Interviewer: The target is UPF0303 protein CO731_02042: MAAAEDLDKIAEQEDRLVFERFDEAVAFDIGAAIRARGLSENFPIIVYIRLWDRALFYCALPGSTVNNTEWARRKINVVRTFHRSSYRMVLQKSRTDRTFPVGDALPIDDYVLAGGGFPIRVKGVGVVGAIAVSGLPERQDHEVVVAALCAHLGIPGDELALPPVSSS

The starting minibinder is: GPDPFENYTPEEEALSVMMKQLRRAASDLALEALRHGDEEAAEAAAALVALADRLEDVLWDLIDERAAREDGDDDSEDDRRRRRRRWR

Backbone model:
Amino acid sequence: MAAAEDLDKIAEQEDRLVFERFDEAVAFDIGAAIRARGLSENFPIIVYIRLWDRALFYCALPGSTVNNTEWARRKINVVRTFHRSSYRMVLQKSRTDRTFPVGDALPIDDYVLAGGGFPIRVKGVGVVGAIAVSGLPERQDHEVVVAALCAHLGIPGDELALPPVSSS
Amino acid sequence: GPDPFENYTPEEEALSVMMKQLRRAASDLALEALRHGDEEAAEAAAALVALADRLEDVLWDLIDERAAREDGDDDSEDDRRRRRRRWR
Repeated sequence: MAAAEDLDKIAEQEDRLVFERFDEAVAFDIGAAIRARGLSENFPIIVYIRLWDRALFYCALPGSTVNNTEWARRKINVVRTFHRSSYRMVLQKSRTDRTFPVGDALPIDDYVLAGGGFPIRVKGVGVVGAIAVSGLPERQDHEVVVAALCAHLGIPGDELALPPVSSS
Repeated sequence: GPDPFENYTPEEEALSVMMKQLRRAASDLALEALRHGDEEAAEAAAALVALADRLEDVLWDLIDERAAREDGDDDSEDDRRRRRRRWR
């Protein structure tokens, strides 16, 4: 129900949130914007942005823990493996224990089904890295990333935001 | 019936592993293309993604066929539609 609507919107997010160029300066600008928002809204998060061969941005805000850092790493591994946001994988796999099914043959310590990781896709090039936020409920971790990407790319955030959660 | 995405057959597992390996290789080539403006690397990365996508389609077909077989007459079009949506 809500998961099906989220899946449709996430597919749109991943198709549209595509960079023309991506480099160290872009990573810093996006990371700094998320940090500023996290400080303003008192989010106990970490922000981790990397290309597959090296980290480009990392910050830990007050209240974050080593688990957030480890989960950010594991979310990035999911993006590298599936070329999909980690929240999309959560909804696709529909698991109760945040582990991938045995059939995926993935080391349990290096992967997690938790939202907040998102592919860095470059037009004409492919997926070159990932951005992850960890420290909020997983749907919100995902939305923090999407909002920052929208702002950076000049896409109105409400066009790509996940639909409101029903209160009924 | 059991969740068809929970336990893969050996064939499904092999396809799952292969498509993930292709995406991993495509990512490495994409990074090379980004770093050096290498159009050939970008084209190779795109080809690997296309192949991974084809394997993903085959994997879907196998999972869907198995789910339908295991549920028999109980497998409705609504059930199949829900499986397809989860796969996407």

Designer: Every structure here, and every gain, loss or tie in binding, is a computational estimate rather than a measurement.

Interviewer: The first variant is E13N, S27M and R86T. On the target, E13 touches G103, S27 hydrogen-bonds to W52 and H83, and R86 to the Q92 and K93 backbone. Is it likely to strengthen binding?

Designer: No, it probably weakens it greatly. No reliable bound arrangement emerges, so the cause can't be traced.

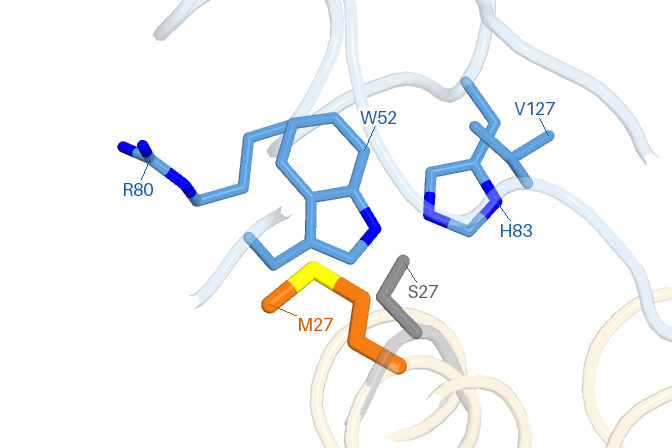
Binder mutation S27M, old side chain gray and new orange, with target W52, R80 and H83 in blue. Each close-up shows one of several predicted models, with close polar atoms joined by dashes; the description keeps to bonds found in a majority of the models.

Interviewer: Describe how E6L, D28Q and A33E bind compared with the reference, our best design so far. E6 and D28 form salt bridges with target R95 and R80; A33 grazes target V125.

Designer: More weakly, by prediction. E33 rests against V125, but the neutral L6 and Q28 give up both salt bridges, which may be the cost.

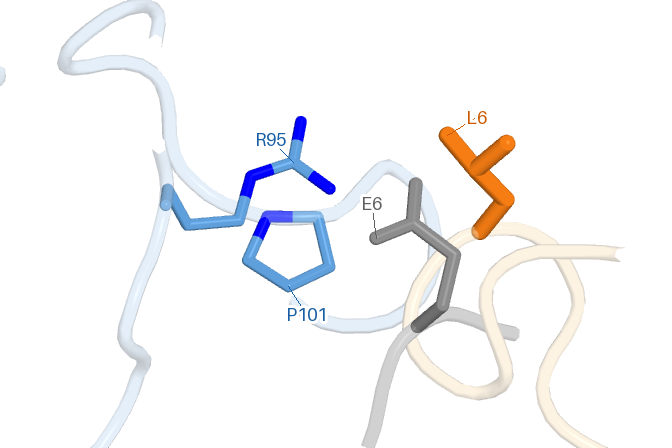
E6L beside target R95 and P101.

Interviewer: Tell me if E13A, K20E and V49I compromise binding. On the target, E13 touches G103, V49 brushes H83, and K20 lies against T81, F82 and L106 while pairing with D104.

Designer: No, predicted binding is about the same. A13 keeps its contact and I49 settles against H83. E20 keeps its neighbors despite facing D104's like charge, so packing may matter more than charge here, unless the other mutations compensate.

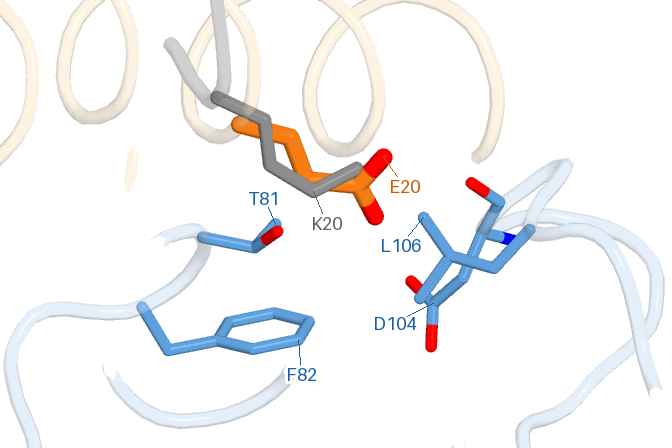
K20E among target T81, F82, D104 and L106.

Interviewer: Keep, cut or indifferent on Y8L, L34I and R85K? Y8 touches the target's G103, L34 its V122 and V128, and R85 its A4.

Designer: Cut; predicted binding worsens. K85 gains a salt bridge to target D8, but L8 loses contact and I34 trades V122 for V125. Branched isoleucine may fit that hydrophobic patch less well.

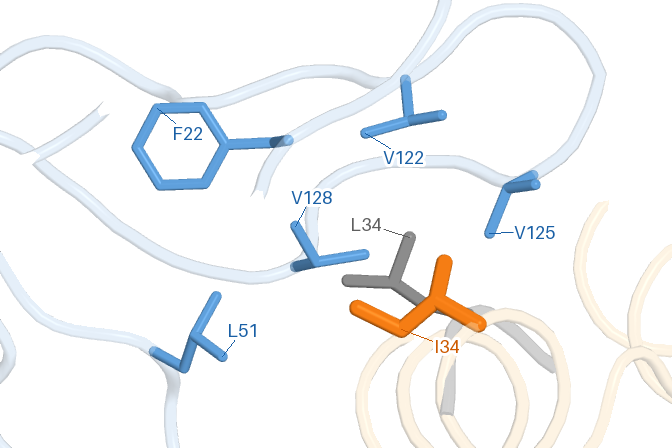
L34I near target V122, V125 and V128.

Interviewer: Are E6M, Y8L and D28S likely to strengthen binding? The old residues meet target R95, G103 and R80, respectively.

Designer: No, they probably weaken it sharply. M6 only skims R95, while L8 and S28 find no lasting partner. Losing these contacts together, with nothing in return, is a plausible cause.

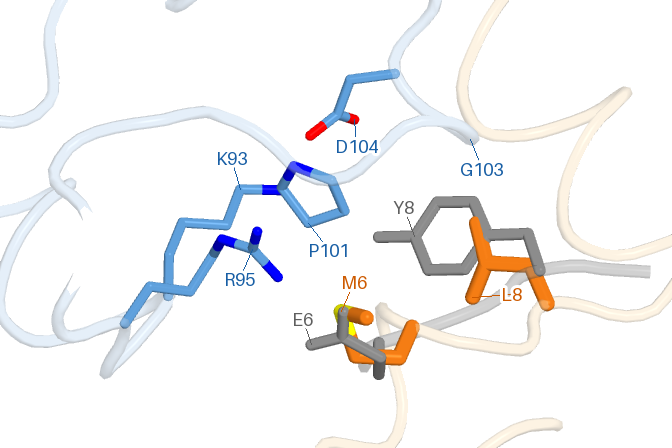
E6M and Y8L near target R95, P101 and G103.

Interviewer: How do K20E, A26L and D28E compare with the reference? K20 pairs with target D104 and D28 with R80, while A26 brushes H83.

Designer: Predicted binding is far weaker, with no trustworthy placement to inspect. K20E was tolerated earlier, so its companions or the combination may be responsible.

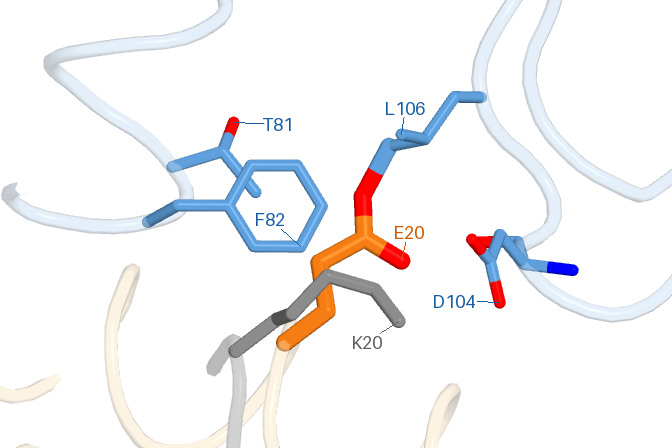
K20E with target T81, F82, D104 and L106.

Interviewer: Do A26P, S27G and D28P, all in the first helix, compromise binding? A26 brushes target H83, S27 hydrogen-bonds to W52 and H83, and D28 pairs with R80.

Designer: They don't; they are predicted to strengthen it, and this becomes the reference. Neither proline holds a target contact, and G27 just skims W52, so local contacts don't explain it. Proline and glycine disfavor helices and may reposition the binder: its E6 gains contacts with target P101 and G103, and its R24 with T81.

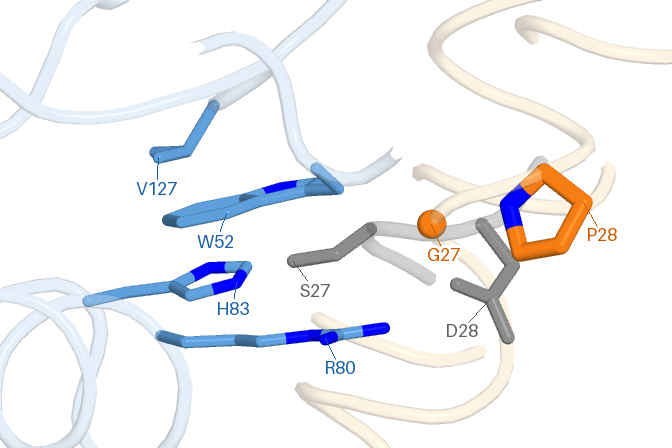
S27G and D28P near target W52, R80 and H83.

Interviewer: Give me a call on R24I. R24 hydrogen-bonds to target T81 and Y111 and lies against the positively charged R80.

Designer: Keep; predicted binding improves, giving a new reference. I24 still rests against R80 and T81. Removing the charge repulsion while keeping the packing seems to outweigh the lost hydrogen bonds.

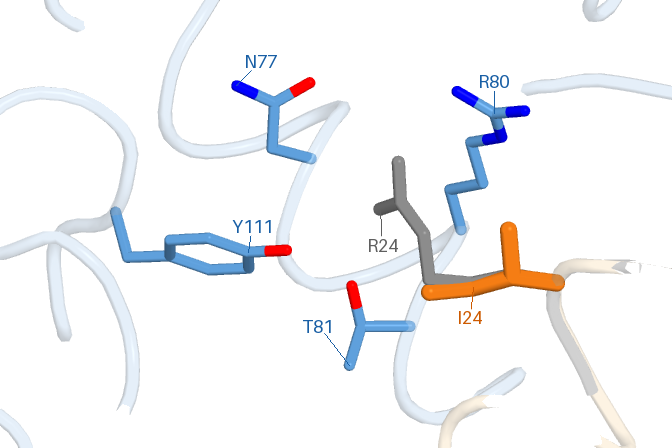
R24I beside target R80, T81 and Y111.

Interviewer: Would Y8S, R23E and A30I strengthen binding? Y8 touches target G103, R23 lies against F82 and H83 near R84, and A30 grazes V125, V127 and V128.

Designer: No, they probably weaken it greatly. The binder gets no dependable placement, so no single mutation can be blamed.

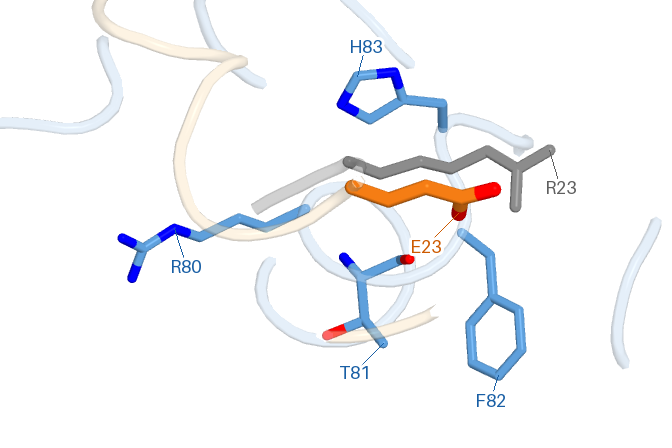
R23E, overlaid on the reference's pose, with target T81, F82 and H83.

Interviewer: Describe the variant with Y8L, R85Y and W87R. Y8 touches target G103, R85 now has no steady partner, and W87 brushes R84 and Q92.

Designer: It is predicted to bind more tightly and becomes the reference. L8 holds G103 this time, Y85 lies against target A4 and L7, and R87's backbone hydrogen-bonds to Q92. Binder D3 and F5 also reach target P101, and F5 takes over E6's backbone bond to G103. An aromatic ring plausibly suits the nonpolar A4 and L7, though no mutation is isolated.

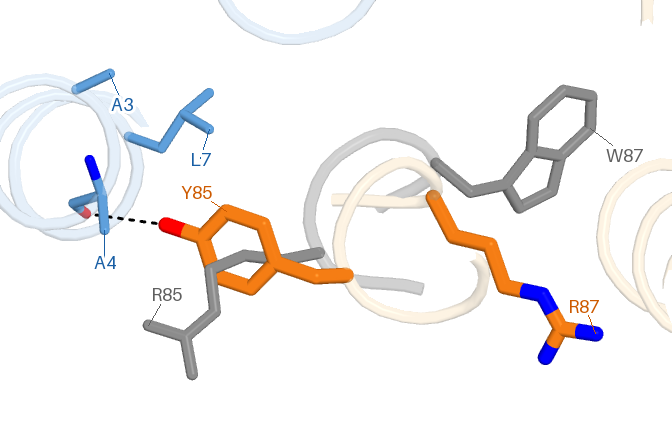
R85Y and W87R with target A3, A4 and L7.

Interviewer: Does E13Q compromise binding? E13 now only grazes target G103 and A105.

Designer: No, predicted binding is intact, and the reference stays. Q13's amide hydrogen-bonds to G103's backbone, but an extra bond here apparently adds little.

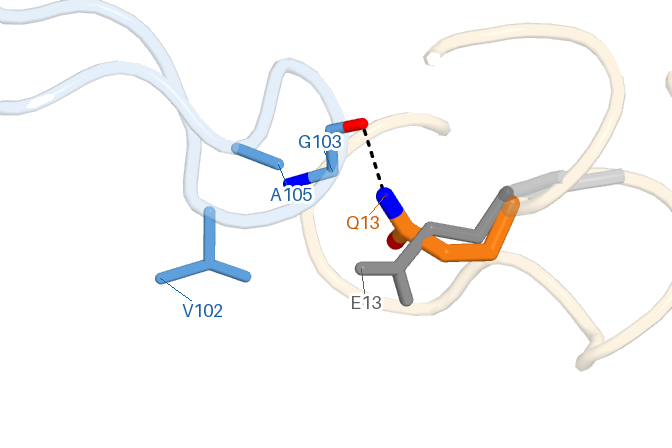
E13Q near target V102, G103 and A105.

Interviewer: Your call on E6R, R23T and R35T? E6 and R35 form salt bridges with target R95 and D53; R23 lies against F82 and H83, its backbone bonded to H83.

Designer: Cut; predicted binding falls steeply. T23 keeps its packing without that bond, while R6 and T35 lose contact. Reversing the charge facing R95 and removing the one facing D53 probably contribute.

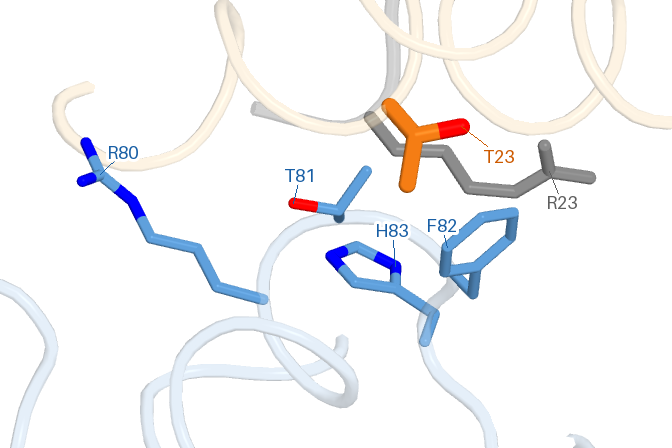
R23T beside target T81, F82 and H83.

Interviewer: Are I24P, R35K and R87Y likely to strengthen binding? I24 touches target R80 and T81, R35 pairs with D53, and R87's backbone bonds to Q92.

Designer: No, they probably weaken it greatly. K35 preserves the salt bridge, and Y87 shifts to target R84 and K93. P24 loses T81, and binder R23 and E56 lose their bonds to H83 and R84. Proline here may distort a stretch the interface needs.

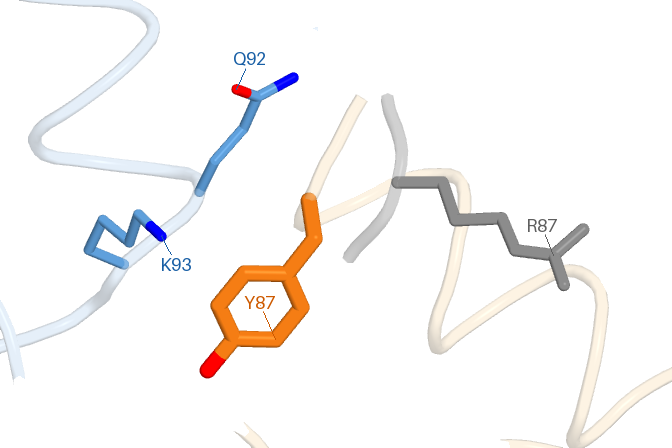
R87Y near target Q92 and K93.

Interviewer: How do R23F, G27E and R88L compare with the reference? R23 lies against target F82 and H83, G27 skims W52, and binder R88 pairs with target D8 and makes backbone bonds to target R88 and Q92.

Designer: Predicted binding is weaker. F23 keeps the contacts and E27 gains a salt bridge to target R80, but L88 nearly lets go. That loss, plus contacts lost at binder D3, F5 and S16, may outweigh the gain.

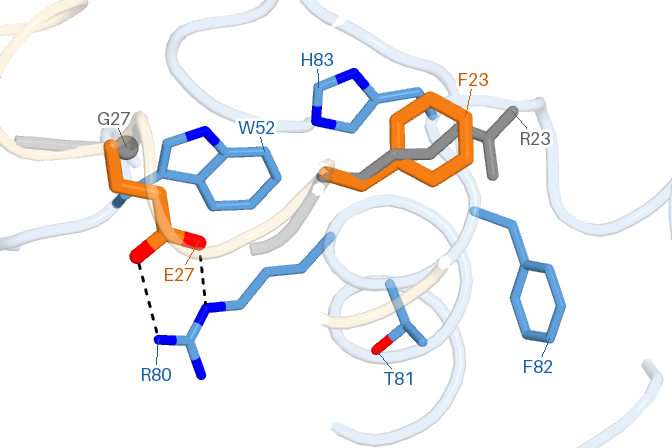
R23F and G27E with target W52, R80, F82 and H83.

Interviewer: Tell me if I24V, R35N and Y85W compromise binding. I24 touches target R80 and T81, R35 pairs with D53, and Y85 rests against A4 and L7.

Designer: Yes, severely, by prediction. No credible complex forms in the model, leaving the cause unresolved.

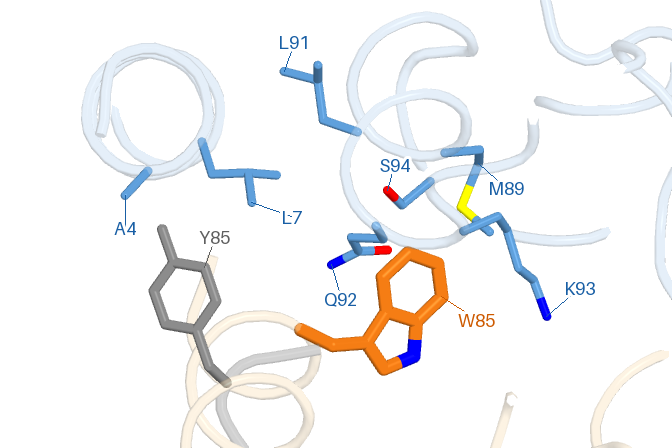
Y85W, overlaid on the reference's pose, near target A4, L7 and Q92.

Interviewer: Which design comes out best overall?

Designer: The one carrying Y8L, R24I, A26P, S27G, D28P, R85Y and W87R. Its modelled interface is confident, and it is predicted to bind far better than the start: GPDPFENLTPEEEALSVMMKQLRIAPGPLALEALRHGDEEAAEAAAALVALADRLEDVLWDLIDERAAREDGDDDSEDDRRRRRYRRR

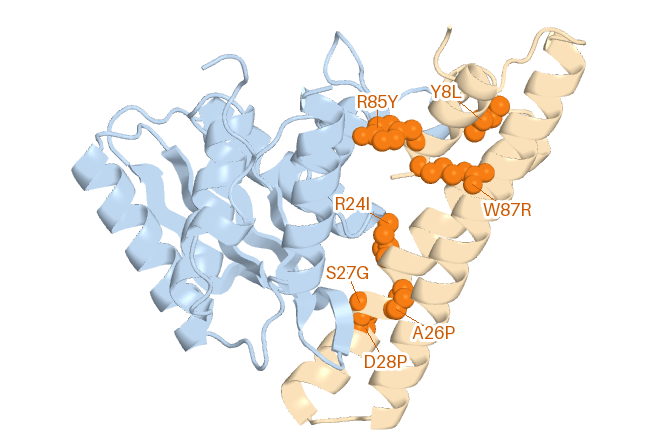
The final complex, target pale blue and binder pale orange, with mutated side chains as orange spheres.

Interviewer: What does this target want from a binder?

Designer: The clearest preference, from a single mutation, is for isoleucine over arginine at binder position 24, against target R80 and T81. The rest is inferred from grouped mutations and modelled contacts.

The predictions favor nonpolar side chains on nonpolar patches: F5 against target P101, L31 and L34 against L51 and the nearby valines, and Y85 against A4 and L7. They favor complementary charges too: D3 and E6 facing target R95, R35 facing D53, E56 facing R84, and binder R88 facing D8. Positions 20 and 23 supply packing around target F82, proline-glycine-proline is favored at 26 to 28, and position 13 looks tolerant.

They argue against positive charge at 6 or 24, proline at 24, and giving up several salt bridges for nothing in return.